The target was a bacterial winged helix-turn-helix transcriptional regulator, or possibly one domain of it. The site combined helices from its N- and C-terminal regions with an acidic loop, and the binder was a nanobody (VHH).

Target sequence: MPDGPPTWHFLSNHAHVLISIAVDPDLTVRELAQHIGITERAVIRIIGELDEGGFLERTREGRRNHYEVHLDRPLRHPVEAHCTVGDLVQMHLKEEMAGQEG

Starting nanobody: QVQLVESGGGLVQAGGSLRLSCAASRRSEIIYIMAWFRQAPGKEREFVAKIVFVGDLITYGDSVKGRFTISRDNAEYLVYLQMDSLKPEDTAVYYCAASTEVGRGRLEEQYDYWGQGTQVTVSS

This is the structural model for those sequences.
């Protein structure tokens, strides 16, 4: 019988952060941390690593930061490098699409 | 095409509460986000709140955070705005908006569909 949260997940926390920002760029660091279940410090580090890797960029639009996720970027690991960030996001949207059809 | 219909507006005294509803119908497209905006006379339309249906991700405008609550029916594109501790400066026409794309934020031009609006008047 399972007695707690899983010790591993199929997607890395980098993927969790990237998907969450692509879905809602208005999430704060605190909200991302709460949503994903990691620390704010980890979220800040991951955003920096994603930015450095060219998977997203933070730009200033007026008085607010704006995130741009680069949906056409290939995923990093050779196993899935034929897929893009956009494909990853679409996998995440699957249930909402199914719930509205029909 | 999507049609949005707001309801629940009215007159309320300062400190009171009001609950707005927005229903989406004729949904030929997938709706990912529903939002509330408001516009007081002579002012620009102001973001109030949004809910992103994938993950139920909620964002509030700074002027209403802590006083307003956005929510939705579990299985329906029916969204509510519970407005508590109302102030005269909350007086405005409240608009429901929807986007058929994710990644939309607080700007009115990011939303594809709009309701006709419902008046909320808060008397002192």
């Amino acid at each position: 019988m399972p007695d707690g949260p899983p010790t591993w997940h199929f997607l890395s926390n980098h993927a969790h952060v990237l998907i969450s920002i692509a879905v809602d760029p208005d999430l704060t660091v605190r909200e991302l941390a709460q949503h994903i279940g990691i620390t704010e410090r980890a979220v800040i580090r991951i955003i920096g690593e994603l930015d450095e890797g060219g998977f997203l960029e933070r730009t200033r639009e007026g008085r607010r930061n704006h995130y741009e996720v680069h949906l056409d970027r290939p995923l990093r690991h050779p196993v899935e490098a034929h897929c893009t960030v956009g494909d990853l996001v679409q996998m995440h949207l699957k249930e909402e699409m199914a719930g509205q059809e029909g | 095409q999507v049609q949005l219909v707001e309801s629940g507006g009215g007159l309320v005294q300062a400190g009171g509460s009001l609950r707005l509803s927005c229903a989406a119908s004729r949904r030929s497209e997938i709706i990912y986000i529903m939002a509330w905006f408001r516009q007081a006379p002579g002012k620009e339309r102001e973001f109030v709140a949004k809910i992103v249906f994938v993950g139920d991700l909620i964002t509030y405008g700074d002027s209403v955070k802590g006083r307003f609550t956005i929510s939705r029916d579990n299985a329906e594109y029916l969204v509510y705005l519970q407005m508590d501790s109302l102030k005269p400066e909350d007086t405005a026409v409240y608009y429901c908006a929807a986007s058929t794309e994710v990644g939309r934020g607080r700007l009115e031009e990011q939303y594809d569909y709009w309701g006709q609006g419902t008046q909320v008047t808060v008397s002192s």

Residues were numbered sequentially along each chain, without an antibody scheme. All structures and effects on binding were computed predictions, and none was checked by measurement.

In the starting model, nanobody K50 formed salt bridges with D24 and D26 in the target's acidic loop. Nanobody Y32, V54 and V102 gathered around target L93, while the CDR3 backbone hydrogen-bonded to that of target A22 and V23. This nanobody was the first working design, and each variant was made from and compared with the working design of the moment.

Variant 1, I30A/I31G/R106H, had a strongly negative predicted effect and was dropped. In CDR1, I30 had rested on target M97 and Q100, and the I31 backbone had hydrogen-bonded to Q100. In CDR3, R106 had formed a salt bridge with target D26, which a shorter, mostly neutral histidine would struggle to keep. The variant could not be placed reliably on the target, and no single change could be blamed.

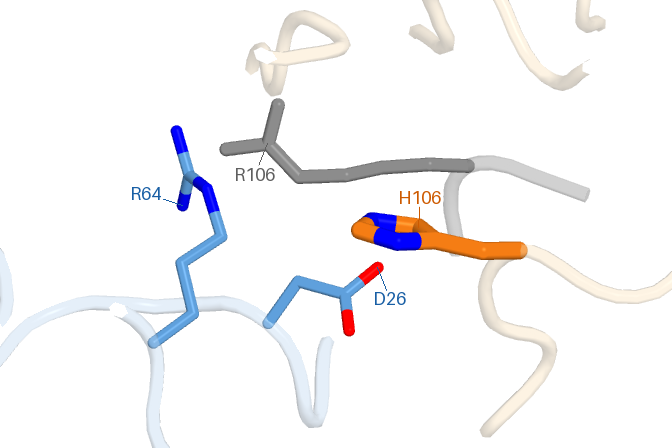
R106H beside target D26 and R64, with the old side chain in gray, the new one in orange and target residues in blue. Only one of the repeated predictions is pictured each time, with dashes for its possible hydrogen bonds; some don't hold up in repeat predictions, and the text doesn't count them.

For variant 2, Y32V/F53W/G103T, the predicted effect was strongly negative. Y32 had covered target L93, E96 and M97, F53 in CDR2 had touched E96, and G103 in CDR3 had supplied the backbone bonds to target A22 and V23. No dependable complex emerged. Valine may have been too short, or threonine too bulky where the backbones met.

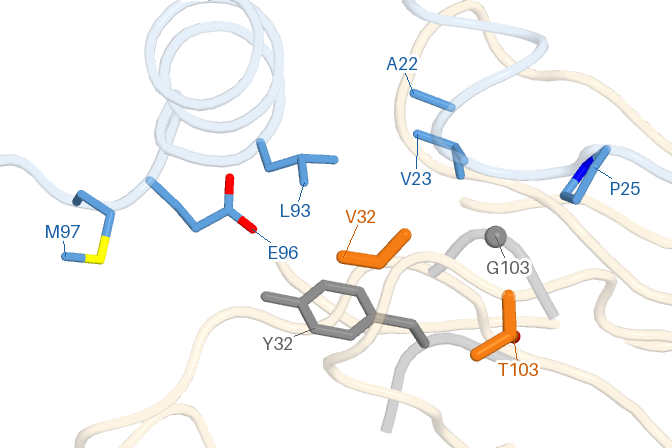
Y32V and G103T with target A22, V23, L93, E96 and M97.

Variant 3, L57Y, gave a positive predicted effect and became the working design. This CDR2 leucine had lain against target L27 and H35. Tyrosine kept both and also reached V23 and D24, while nanobody V54 gained contact with V23. The broader coverage of the ring apparently outweighed losses in CDR1, where I30 and I31 let go of target Q100, and Y32 of target E96.

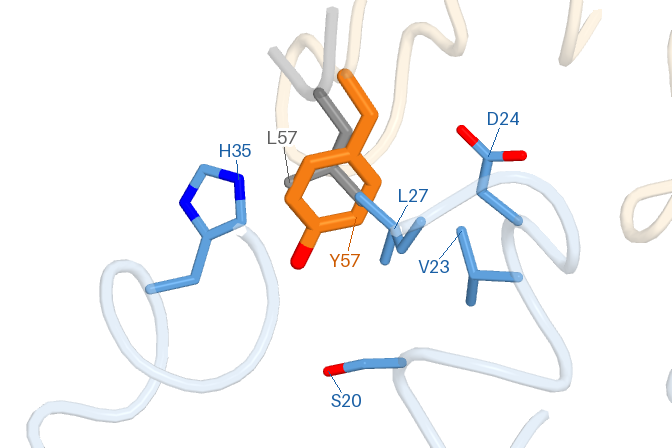
L57Y among target S20, V23, D24, L27 and H35.

G105A, variant 4, was predicted to be neutral and was not retained. The CDR3 glycine had only grazed target D26, and alanine likewise just brushed P25 and D26. Nanobody T59 settled against D26, but an extra methyl group at this margin seemed to offer little.

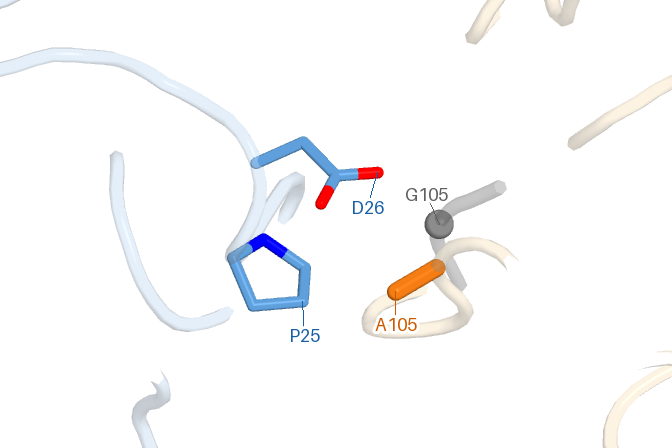
G105A next to target P25 and D26.

Variant 5 combined R26K/Y32R/Y57G/V102Y, with a large negative predicted effect. R26 in CDR1 had no lasting partner. The other changes put a charge at position 32, beside target L93, removed the ring that had covered target L27 and H35, and enlarged the CDR3 residue lying against target V23 and L93. Any of these could have disturbed nonpolar packing, but the modelled complex was too uncertain to show which.

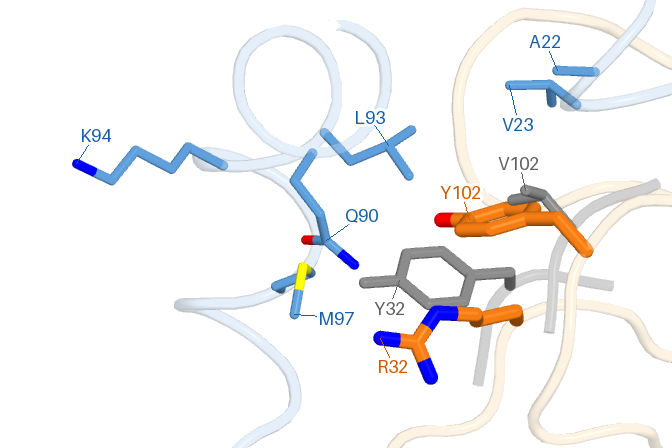
V102Y and Y32R near target A22, V23, L93 and M97.

The predicted effect of variant 6, I31H/V54I/T59E/V102F, was also strongly negative. I31 had no stable contact at this stage, whereas V54 in CDR2 and V102 both met target V23 and L93. Enlarging both valines may have crowded that patch, and glutamate at 59 may have been repelled by target D24 and D26. No reliable binding geometry was available to check either idea.

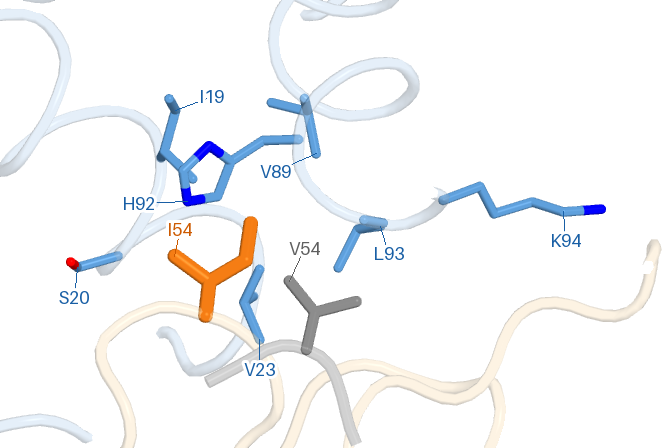
V54I with target V23, V89, H92 and L93.

Variant 7, R26K/D56S/T59H/V102I, had a positive predicted effect, and all four changes were carried forward. In CDR2, T59 had only skimmed the acidic loop, but histidine hydrogen-bonded to target D24 and lay against D26 and L27. I102 kept valine's partners, target V23 and L93, while positions 26 and 56 of the nanobody stayed out of steady contact. Nanobody I30 and I31 regained target Q100, and framework Y77 bonded to the backbone of target G99. Histidine, able to donate a hydrogen bond to a carboxylate, was a plausible contributor, although it was never tested alone.

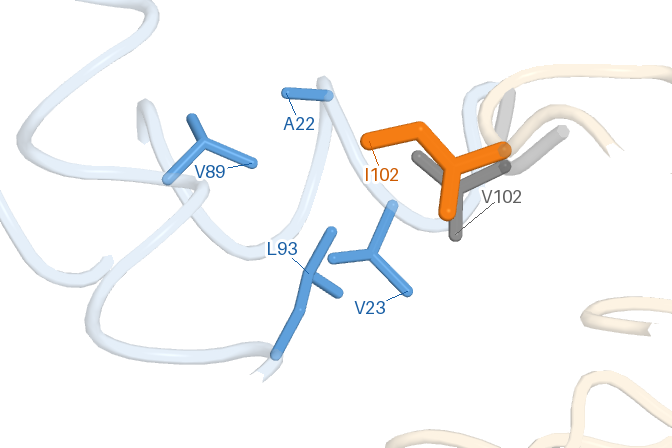
V102I beside target A22, V23, V89 and L93.

Y32V by itself, variant 8, was negative in the prediction and was discarded. Tyrosine had spanned L93, E96 and M97 on the target's C-terminal helix, whereas valine held no steady contact. The hydrogen bond from nanobody Y77 to the backbone of target Q100 also disappeared. A short, branched side chain apparently could not reach the helix from here.

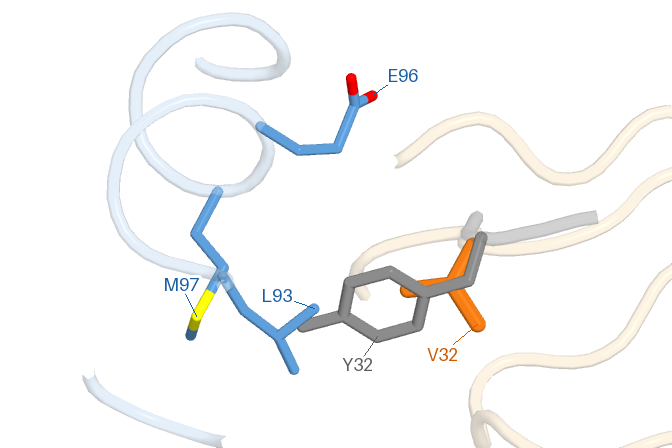
Y32V opposite target L93, E96 and M97.

Variant 9, E29W/I31L/G103T, produced a strongly negative predicted effect. In CDR1, E29 had scarcely reached target Q100, and I31 had bonded to it through the backbone. As in variant 2, threonine replaced the glycine next to target A22 and V23, and no trustworthy complex resulted. This cast suspicion on G103T, though other changes accompanied it both times.

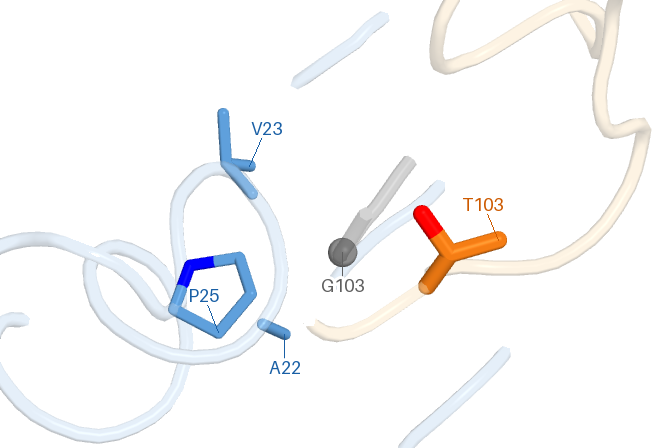
G103T alongside target A22, V23 and P25.

Variant 10, E108A, left predicted binding essentially unchanged and was not adopted. Neither glutamate nor alanine at this CDR3 position engaged the target consistently, which probably explained why the charge was dispensable.

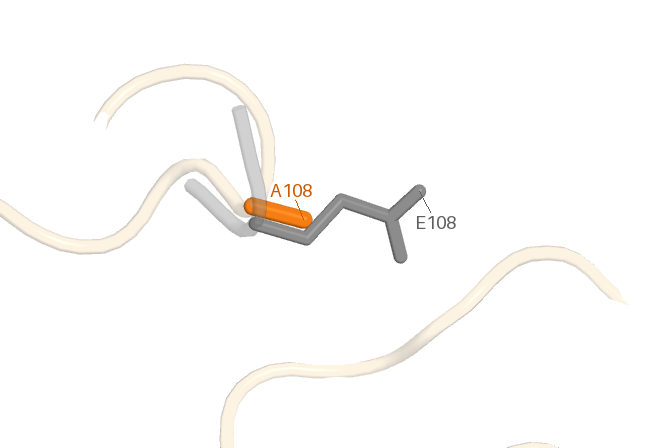
E108A, with no target residue near enough to be drawn.

For variant 11, I58T, the predicted effect was again neutral, and the working design stood. This CDR2 isoleucine had made only glancing contact with target E31, which threonine gave up. Nanobody H59 gained packing against target D24 as Y57 lost target V23, perhaps an even exchange.

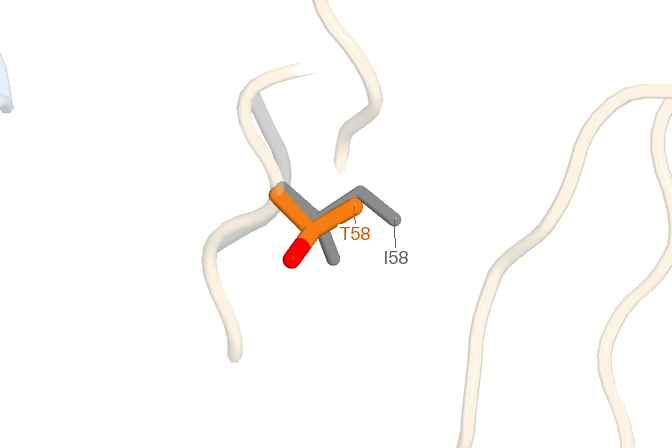
I58T, with no target residue within drawing distance.

Variant 12, Y32S/F53Y/Y57L, had a large negative predicted effect. Serine at 32 lost target L93, E96 and M97, and leucine at 57 kept target D24 and L27 but not V23 or H35. Y53 touched target E96 as phenylalanine had. The salt bridge from nanobody D62 to target R64 and the bond from Y77 to the target Q100 backbone were lost too. Together with variants 3 and 8, this pointed to the removal of the two tyrosines as the likely cause.

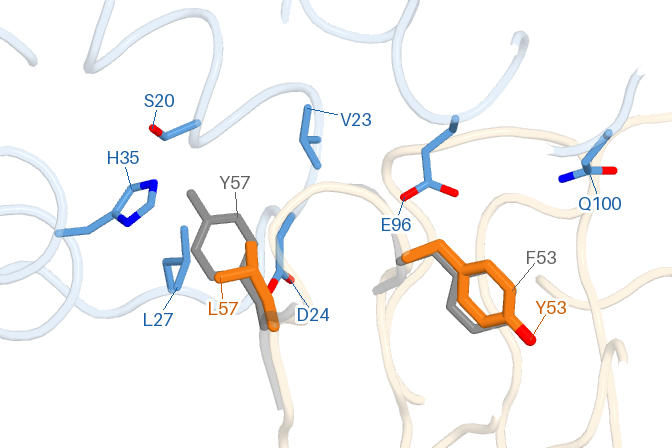
Y57L and F53Y with target V23, D24, L27, H35 and E96.

With I31Y/Y32W/G103R, variant 13, the prediction was strongly negative. Every change added bulk at an existing contact: position 31 at target Q100, 32 at L93, E96 and M97, and 103 at the backbone of A22 and V23. Crowding was a reasonable explanation, but the nanobody's placement was too uncertain to confirm it.

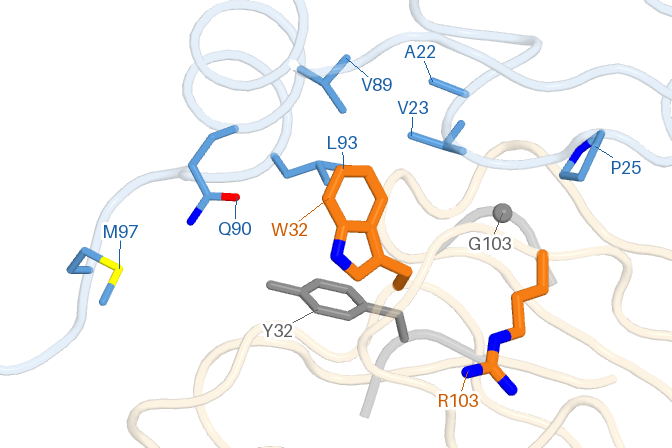
Y32W and G103R near target A22, V23, L93 and M97.

Variant 14, I31L/H59Y/I102M, was likewise strongly negative in its predicted effect. Tyrosine may have been too long to reproduce histidine's bond to target D24, and flexible methionine may have fitted target V23 and L93 less snugly than isoleucine. I31 had held target Q100 through its backbone, which leucine could in principle also do. Without a credible complex, the cause stayed unresolved.

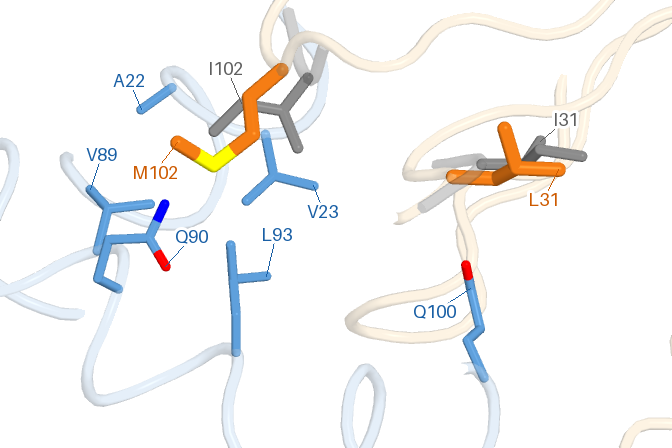
I102M and I31L with target V23, L93 and Q100.

Variant 15, I58T/G105E/L107R, showed a positive predicted effect and became the working design. Where glycine had grazed target D26, E105 lay against P25 and D26 and hydrogen-bonded to H66 on a target strand. Neither T58 nor CDR3 residue 107, old or new, had a steady partner. Since I58T alone had been neutral, the bond to H66 was a likely source of the gain, though R107 may have helped by balancing charge. The gain came despite the like charges of E105 and target D26, and despite nanobody Y57, D62 and Y77 losing their respective links to target V23, R64 and the Q100 backbone.

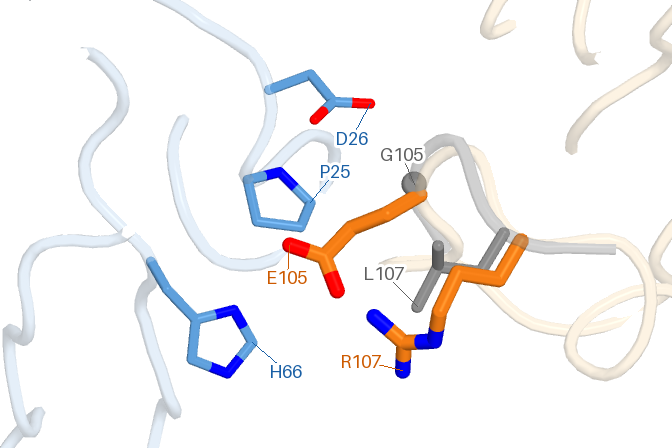
G105E and L107R with target P25, D26 and H66.

Variant 16, R27N/V52D/Y57F/I102L, had a strongly negative predicted effect and was dropped. R27 in CDR1 had no regular contact, but V52 in CDR2 had rested on target D24, where an aspartate would probably be repelled. Phenylalanine lacked the hydroxyl of Y57, which by then hydrogen-bonded to target H35, and leucine altered the branching against target V23 and L93. No well-defined complex was obtained, and these effects could not be separated.

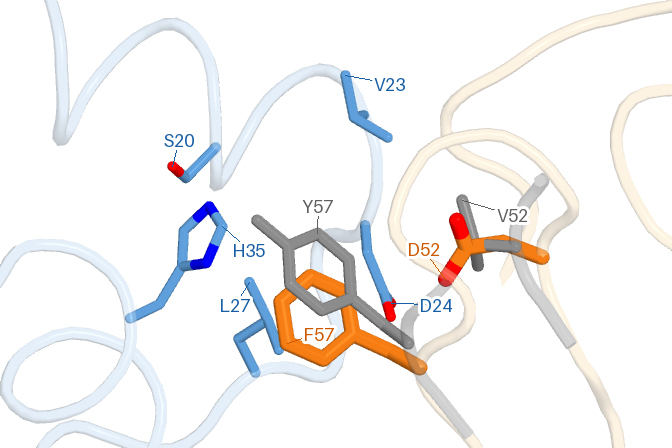
Y57F and V52D near target V23, D24, L27 and H35.

The best design overall was variant 15, which carried R26K/D56S/L57Y/I58T/T59H/V102I/G105E/L107R. Relative to the starting nanobody, its predicted effect was strongly positive, and its interface was modelled with confidence.

Final nanobody: QVQLVESGGGLVQAGGSLRLSCAASKRSEIIYIMAWFRQAPGKEREFVAKIVFVGSYTHYGDSVKGRFTISRDNAEYLVYLQMDSLKPEDTAVYYCAASTEIGRERREEQYDYWGQGTQVTVSS

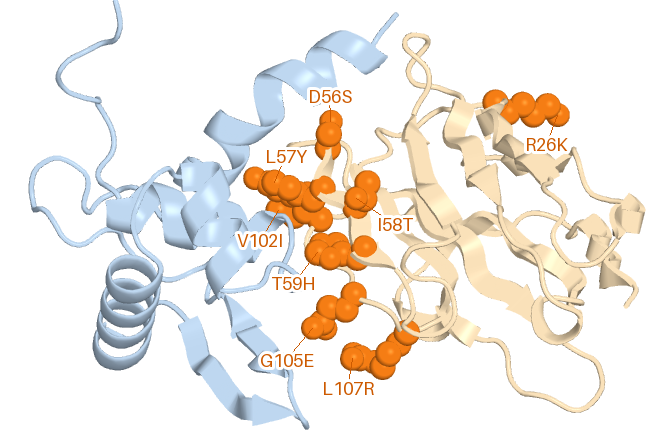
The whole final complex, with the target in pale blue, the nanobody in pale orange and side chains that differ from the start as orange spheres.

Overall, the predictions favored a binder with tyrosines at 32 and 57, the former across target L93, E96 and M97 and the latter against target D24, L27 and H35. These preferences had the firmest support, because single changes isolated them. The better designs also covered target V23 and L93 with compact, branched side chains, valine at 54 and valine or isoleucine at 102, and kept glycine at 103 for backbone pairing. They met the acidic loop with positive charges and hydrogen-bond donors at K50, H59 and R106, and the best held target Q100 with I30 and I31 and reached target H66 with E105.

The predictions disfavored shortening either tyrosine. Less certainly, since the evidence came from combined changes, they argued against larger residues at 54 and 103, aromatic rings at 102, and acidic side chains at 52 or 59 beside the target's own aspartates.